Student: The target is a toxin from Eubacteriales, or possibly one domain of it, and the binder is a 71-residue minibinder.

Target: MGVQSTIPEVNSFLEEVKSLVKSGSYDFVPRPKNNLTSLGINFKIALDIILKLTYKDYFNGPKLDNNPNFTGFIWEFGADEEKYQIYIKLKIKDTSRGELLCIMGFHRADSPIKYVYK

Starting design: SRSERIGRALGRAFRLAERVQRTGDPSEFVAFLRRKGLEDHARELESGEATKSDQALVEFFRRVMRAIVAQ

Predicted starting complex, target first:
């Protein structure tokens, strides 16, 4: 387990994430596990979940992606549903048009999420 | 707000760290650190100590993040 980010650090990251969502500067990265239909939600609901994240939903990051082909630092959050948790993996990427929020993971958690501040 | 200002600074730092990881060129990140008054961090990055591995860069970024939030 690495060094955990402080509440002000998480809040500052989330502020930037939410600004990027509100400005439309985001990308749902296409991956087999990120099938929102399997969760019974659409993109609008998924974005609303991200907009409602707080520091209490944080559990890890910034850290390296396990896939060595991806650069940038990822941050990991959870969203608690009635019978399961949603795993959310976020990255902010530098592009020629500015910052882009990359939603690298958005799927049912494979194991219980242990929150830092919940 | 202060939180928004810090958030923008961290977002910029995150992008610059990703660029160092991708390209190996720390020059823009060094300049950013100096503009923020983080001279010791800038020298560490310039020396190559912070870029000797991707893990070193993540750990360096965490120290920068902590310093920016403290300002």
């Amino acid at each position: 387990m690495g060094v955990q980010s402080t509440i002000p650090e998480v809040n500052s990251f989330l502020e930037e994430v939410k600004s990027l969502v509100k400005s439309g500067s985001y990308d749902f990265v296409p991956r087999p596990k990120n099938n929102l239909t399997s969760l019974g939600i659409n993109f609008k609901i998924a974005l609303d979940i991200i907009l409602k994240l707080t520091y209490k939903d944080y559990f890890n990051g910034p850290k390296l992606d396990n896939n060595p082909n991806f650069t940038g630092f990822i941050w990991e959050f959870g969203a608690d549903e009635e019978k399961y948790q949603i795993y959310i993996k976020l990255k902010i990427k530098d592009t020629s048009r500015g910052e882009l929020l990359c939603i690298m993971g958005f799927h049912r958690a494979d194991s219980p999420i242990k929150y830092v501040y919940k | 707000s202060r939180s928004e200002r810090i958030g923008r600074a961290l977002g910029r730092a995150f992008r610059l760290a990703e660029r160092v990881q991708r390209t190996g060129d720390p020059s823009e990140f060094v300049a950013f650190l100096r503009r923020k008054g983080l001279e010791d961090h800038a020298r560490e990055l310039e020396s190559g100590e912070a870029t000797k591995s991707d893990q070193a860069l993540v750990e360096f970024f965490r120290r920068v993040m902590r310093a920016i939030v403290a300002q």

How does this design sit?

Tutor: It uses helices 1 and 4. On helix 1, Phe14 meets the target's Phe73 and Ile92, while Arg15 forms salt bridges with target Asp94 and Glu99. Helix 4 covers the target's Pro62, Leu64 and Phe73 and reaches its Glu9. None of these binders has been made or tested, so all structures and binding effects are predictions. This design is our first baseline.

Student: Does D54L disrupt association with the target?

Tutor: Yes, severe disruption is predicted. Asp54, on binder helix 4, rests against target Leu64. Leucine seems a natural partner there, yet the mutant cannot be placed reliably, and the contacts don't explain why.

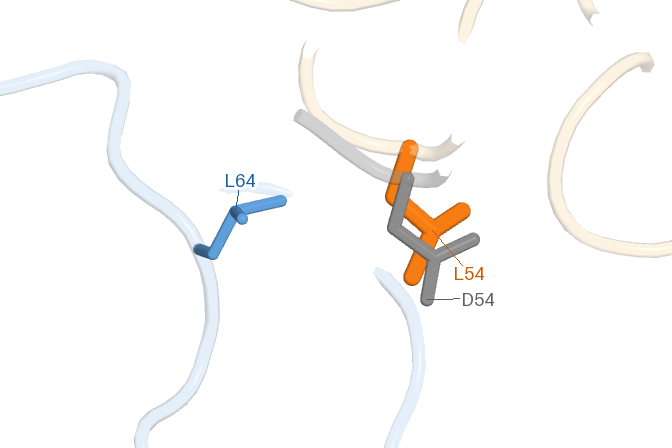
D54L beside target Leu64, with the old side chain gray, the new one orange and target residues blue. Each close-up shows one of several predicted models, with close polar atoms joined by dashes; some don't hold up in repeat predictions, and the text doesn't count them.

Student: Might A17R be expected to bind more poorly?

Tutor: Yes, much poorer binding is expected. Ala17, on binder helix 1, touches target Phe73, and with arginine no clear binding mode emerges. A long, charged side chain probably fits badly against that ring.

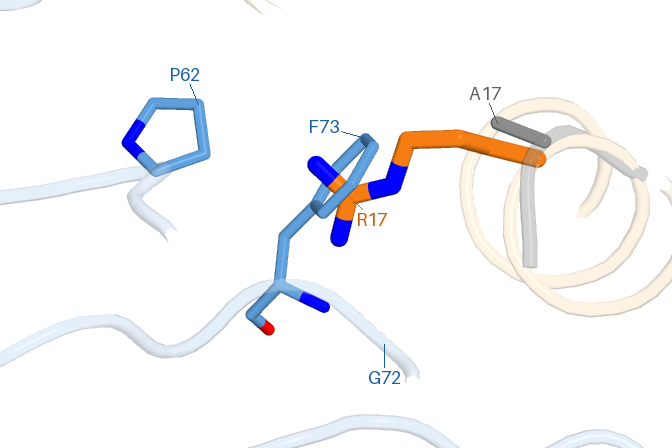
A17R laid onto the baseline's pose, near target Pro62, Gly72 and Phe73.

Student: Suppose I claim Q55F binds better than the baseline. Do you agree?

Tutor: I disagree; it is predicted to bind worse. Gln55, on binder helix 4, only grazes target Leu64. The mutant's placement is uncertain, so the cause stays open.

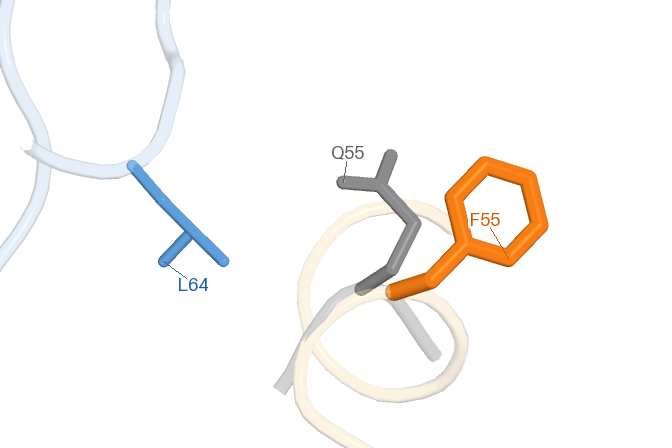
Q55F beside target Leu64.

Student: With D54L and V58L together, would the complex be more or less stable?

Tutor: Far more stable, by prediction, and this becomes the baseline. Binder Leu54 keeps the contact with target Leu64. Along helix 4, Val58 touches the target's Leu64 and Phe73, whereas Leu58 also reaches its Pro62 and Lys63. Since D54L alone does badly, V58L makes the difference in this pairing, probably by filling more space against those loops.

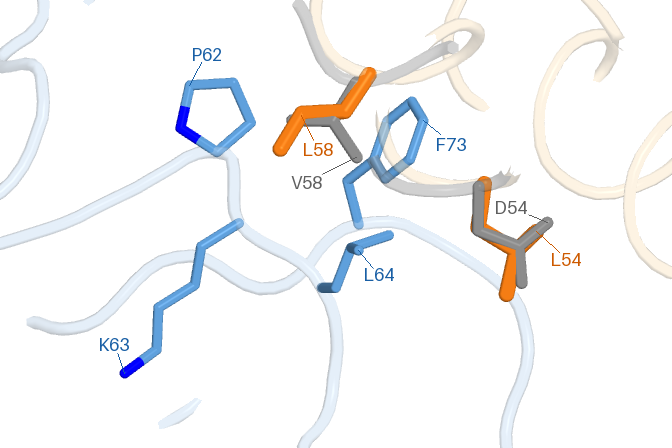
V58L and D54L with target Pro62, Lys63, Leu64 and Phe73.

Student: How would you rate F61G: helpful, harmful or neutral?

Tutor: Very harmful to predicted binding. Phe61, on binder helix 4, lies against target Phe73, and the mutant has no dependable placement. Glycine removes the aromatic contact and may also loosen the helix.

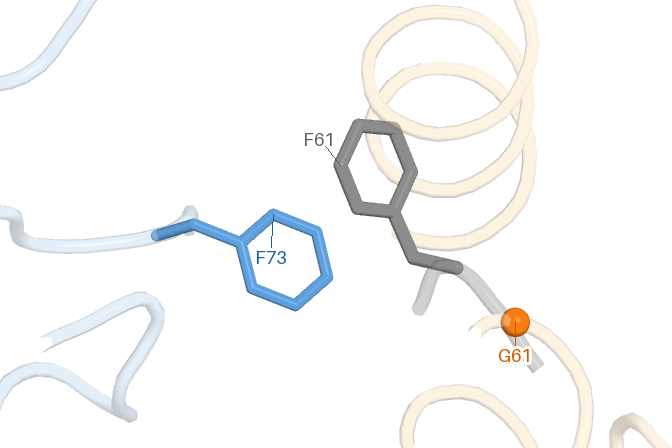
F61G beside target Phe73.

Student: How would you characterise binding with L57F?

Tutor: Greatly impaired, in the model. Either side chain at this helix 4 position touches target Phe73, but contacts shift elsewhere, with binder Leu10 leaving target Phe13. The bulkier ring may nudge the binder out of position.

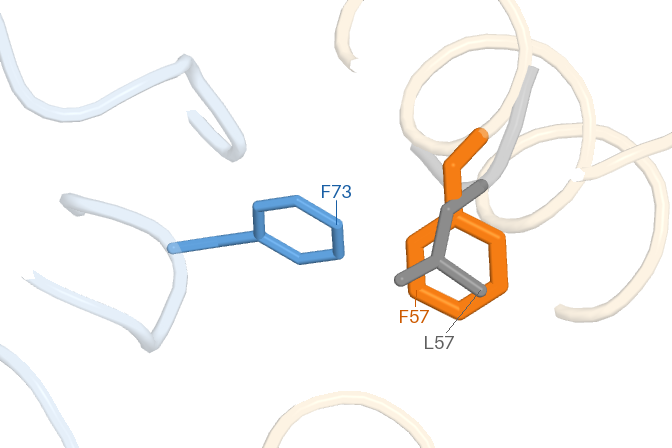
L57F beside target Phe73.

Student: Do G7K and R15Y together disrupt association?

Tutor: Yes, predicted association suffers badly. On binder helix 1, Gly7 skims target Ser12 and Glu16, while Arg15 forms a salt bridge with target Asp94. The mutant's orientation is unresolved. Lysine may crowd the target's helix, and tyrosine lacks arginine's charge, but the two effects can't be separated.

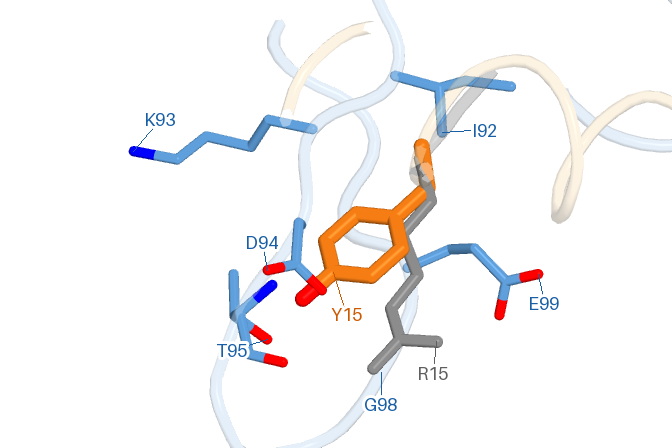
R15Y laid onto the baseline's pose, near target Lys93, Asp94, Gly98 and Glu99.

Student: Might F14H bind more poorly?

Tutor: No, better binding is expected, and it becomes the baseline. Binder Phe14 touches the target's Phe13, Pro62, Phe73, Trp75 and Ile92; histidine keeps only Phe13 and Ile92. However, the backbone of binder Gly7 gains a hydrogen bond to target Ser12, and binder Leu10 reaches target Pro8 and Glu9. A smaller, more polar residue may let helix 1 settle better.

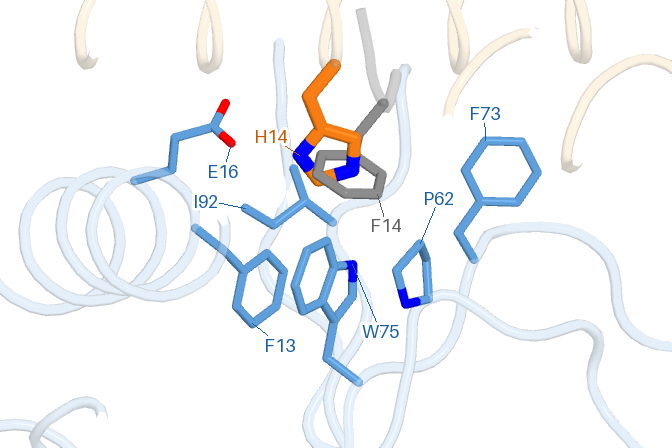
F14H among target Phe13, Pro62, Phe73, Trp75 and Ile92.

Student: Would you agree that H14D binds better than this baseline?

Tutor: No, the predictions are about equal, so His14 stays. Aspartate trades histidine's contacts for glancing ones with target Phe73, Trp75 and Ile92. Other gains may compensate, such as binder Arg15 leaning on target Ile92 and Asp94. A large hydrophobic residue seems unnecessary here.

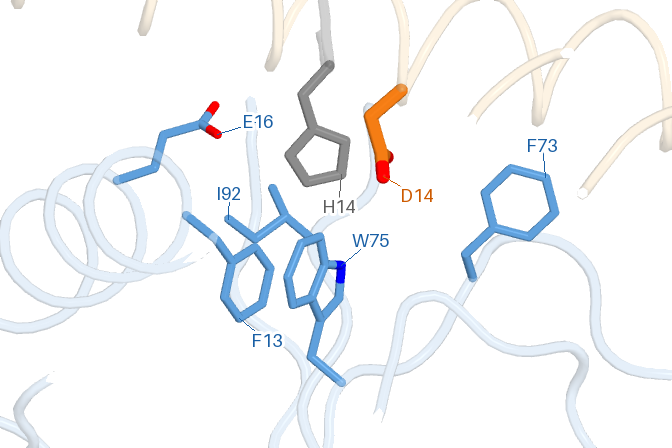
H14D among target Phe13, Phe73, Trp75 and Ile92.

Student: Would R66L make the complex more or less stable?

Tutor: Much less stable, as computed. Arg66, on binder helix 4, forms a salt bridge with the target's Glu9, hydrogen-bonds to its Gln4 backbone and touches its Thr6. Leucine merely brushes Thr6 and Glu9, so losing those polar links probably matters.

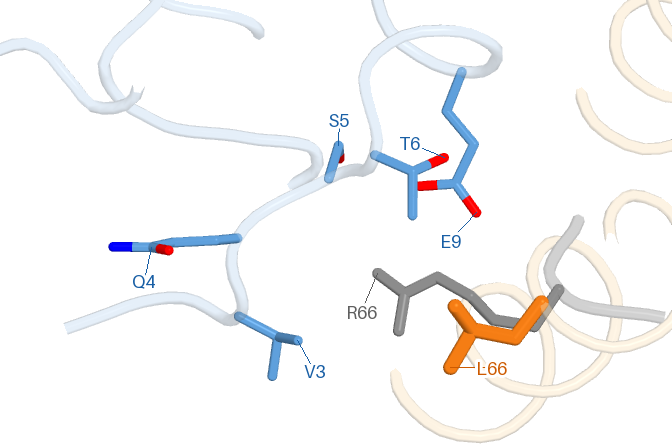
R66L near target Gln4, Thr6 and Glu9.

Student: Does H14D with E18L help, hurt or make no difference?

Tutor: It hurts predicted binding greatly. Glu18, on binder helix 1, touches target Gly72 and Phe73 and hydrogen-bonds to the latter's backbone. Leu18 meets target Ile92 instead, while binder Asp14 holds no lasting contact. H14D alone is about neutral, so the cause could be E18L or the combination.

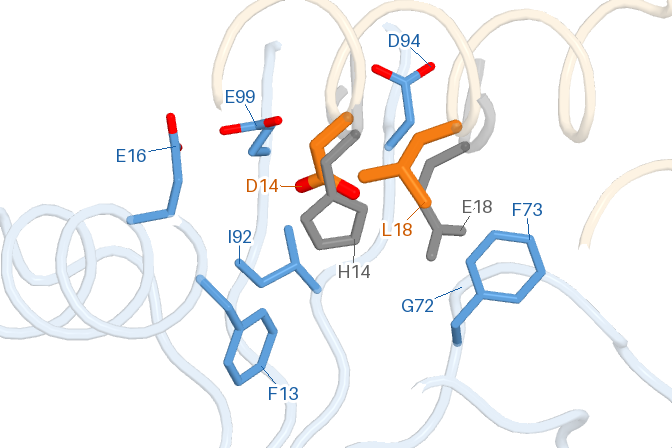
E18L and H14D near target Phe13, Gly72, Phe73 and Ile92.

Student: What is the binding outcome of R22N with L58M?

Tutor: Heavily impaired binding is predicted. Arg22, on binder helix 1, touches target Thr95 and pairs with the charge of target Asp94, while binder Leu58 nestles against the target's loops. No trustworthy arrangement emerges for the mutant. Asparagine loses the charge and methionine is more flexible than leucine; either could be responsible.

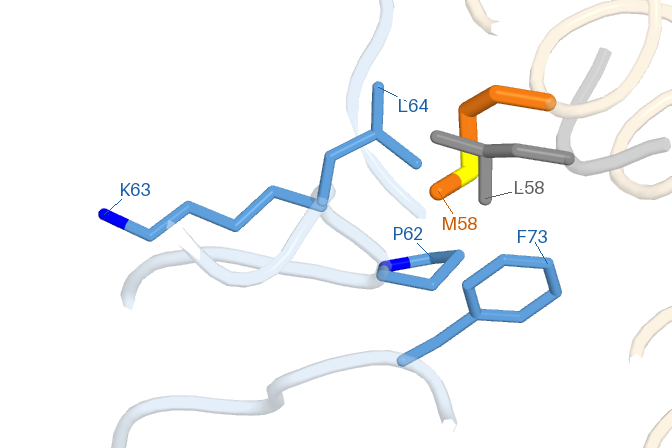
L58M with target Pro62, Lys63, Leu64 and Phe73.

Student: Does R66H disrupt association?

Tutor: Yes, strongly, in the prediction. Histidine hydrogen-bonds to target Glu9 but loses arginine's salt bridge and its contacts with target Gln4 and Thr6. Taken with R66L, this suggests the position needs reach and positive charge.

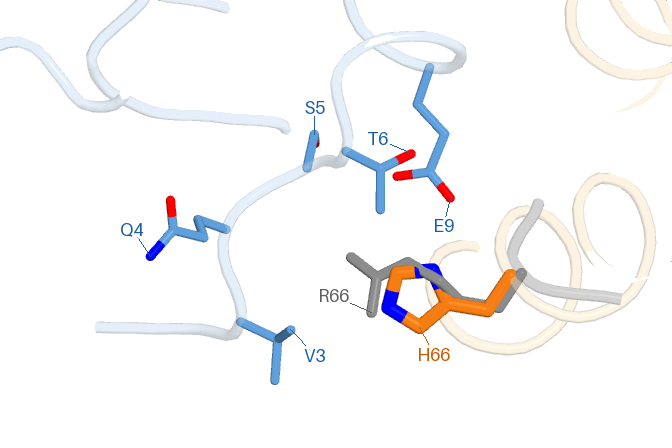
R66H near target Gln4, Thr6 and Glu9.

Student: Might E18L alone bind more poorly?

Tutor: No, it is expected to bind better, and it becomes the baseline. Leucine gives up glutamate's hydrogen bond but keeps contact with target Gly72 and Phe73 and adds Ile92, a hydrophobic patch that plausibly suits it. The earlier loss with H14D therefore seems to come from the combination.

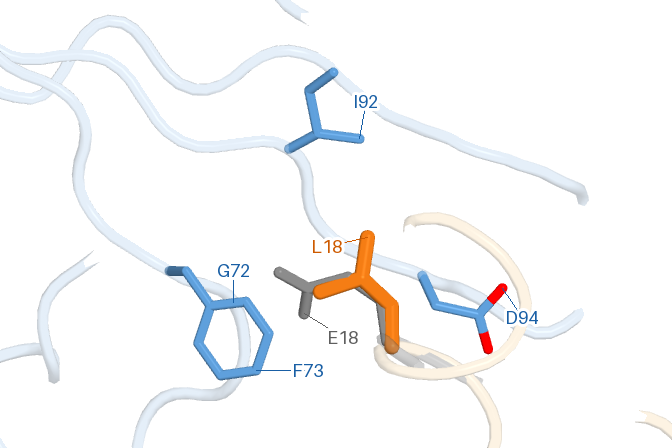
E18L near target Gly72, Phe73 and Ile92.

Student: Say I claim R22K with R66N beats the baseline. Agree or disagree?

Tutor: Disagree; its predicted binding is worse. Binder Lys22 hydrogen-bonds to the backbone of target Asp94, and binder Asn66 uses its own backbone to bond to target Glu9. Both arginine salt bridges vanish, a likely cost, though neither change can be blamed alone.

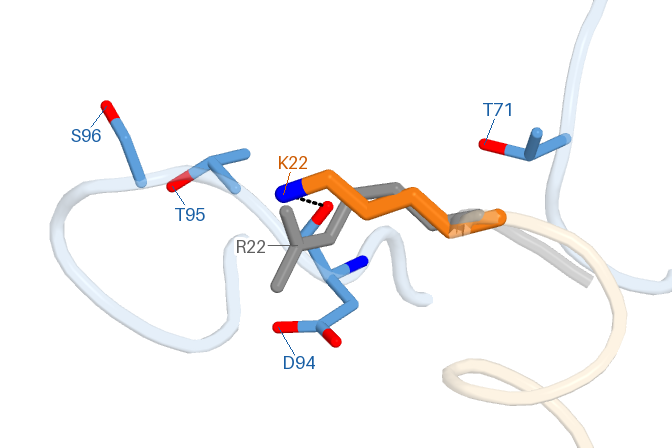
R22K near target Asp94 and Thr95.

Student: With I6W, would the complex be more or less stable?

Tutor: Less stable, as modelled. Ile6, on binder helix 1, hardly reaches target Pro8. Tryptophan makes fuller contact, but binder Val69 loses touch with target Glu9, so the added bulk may displace helix 4.

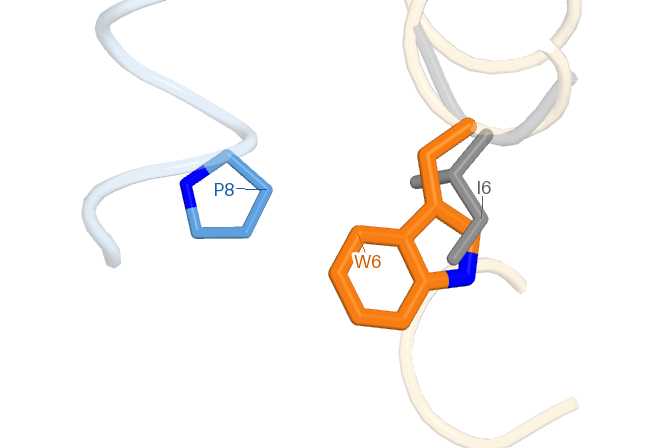
I6W beside target Pro8.

Student: Which design is best overall?

Tutor: The one carrying F14H, E18L, D54L and V58L. It is predicted to bind far better than the start, with a confidently modelled interface.

Final design: SRSERIGRALGRAHRLALRVQRTGDPSEFVAFLRRKGLEDHARELESGEATKSLQALLEFFRRVMRAIVAQ

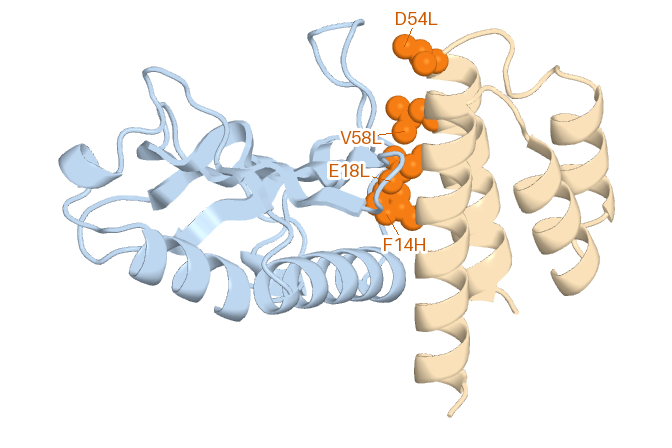
The final complex, with the target pale blue, the binder pale orange and side chains that differ from the start as orange spheres.

Student: What does this target want from a binder?

Tutor: The predictions favor hydrophobic cover for the target's Pro62, Leu64, Phe73 and Ile92, supplied by binder Leu18, Leu58 and Phe61, with Leu54 and Met65 alongside. At binder position 14 they favor histidine, especially once Leu18 is present. Around that core, they favor keeping binder Arg66 against target Glu9. Binder Arg15 and Arg22, which end up paired with target Glu16 and Asp94, also look worth keeping, though that evidence comes from double changes.

In the binder, they disfavor aromatic bulk at positions 6, 55 and 57, arginine at 17, glycine at 61 and shorter, uncharged residues at 66. Context matters too: Leu54 does badly beside Val58, and so does Asp14 beside Leu18.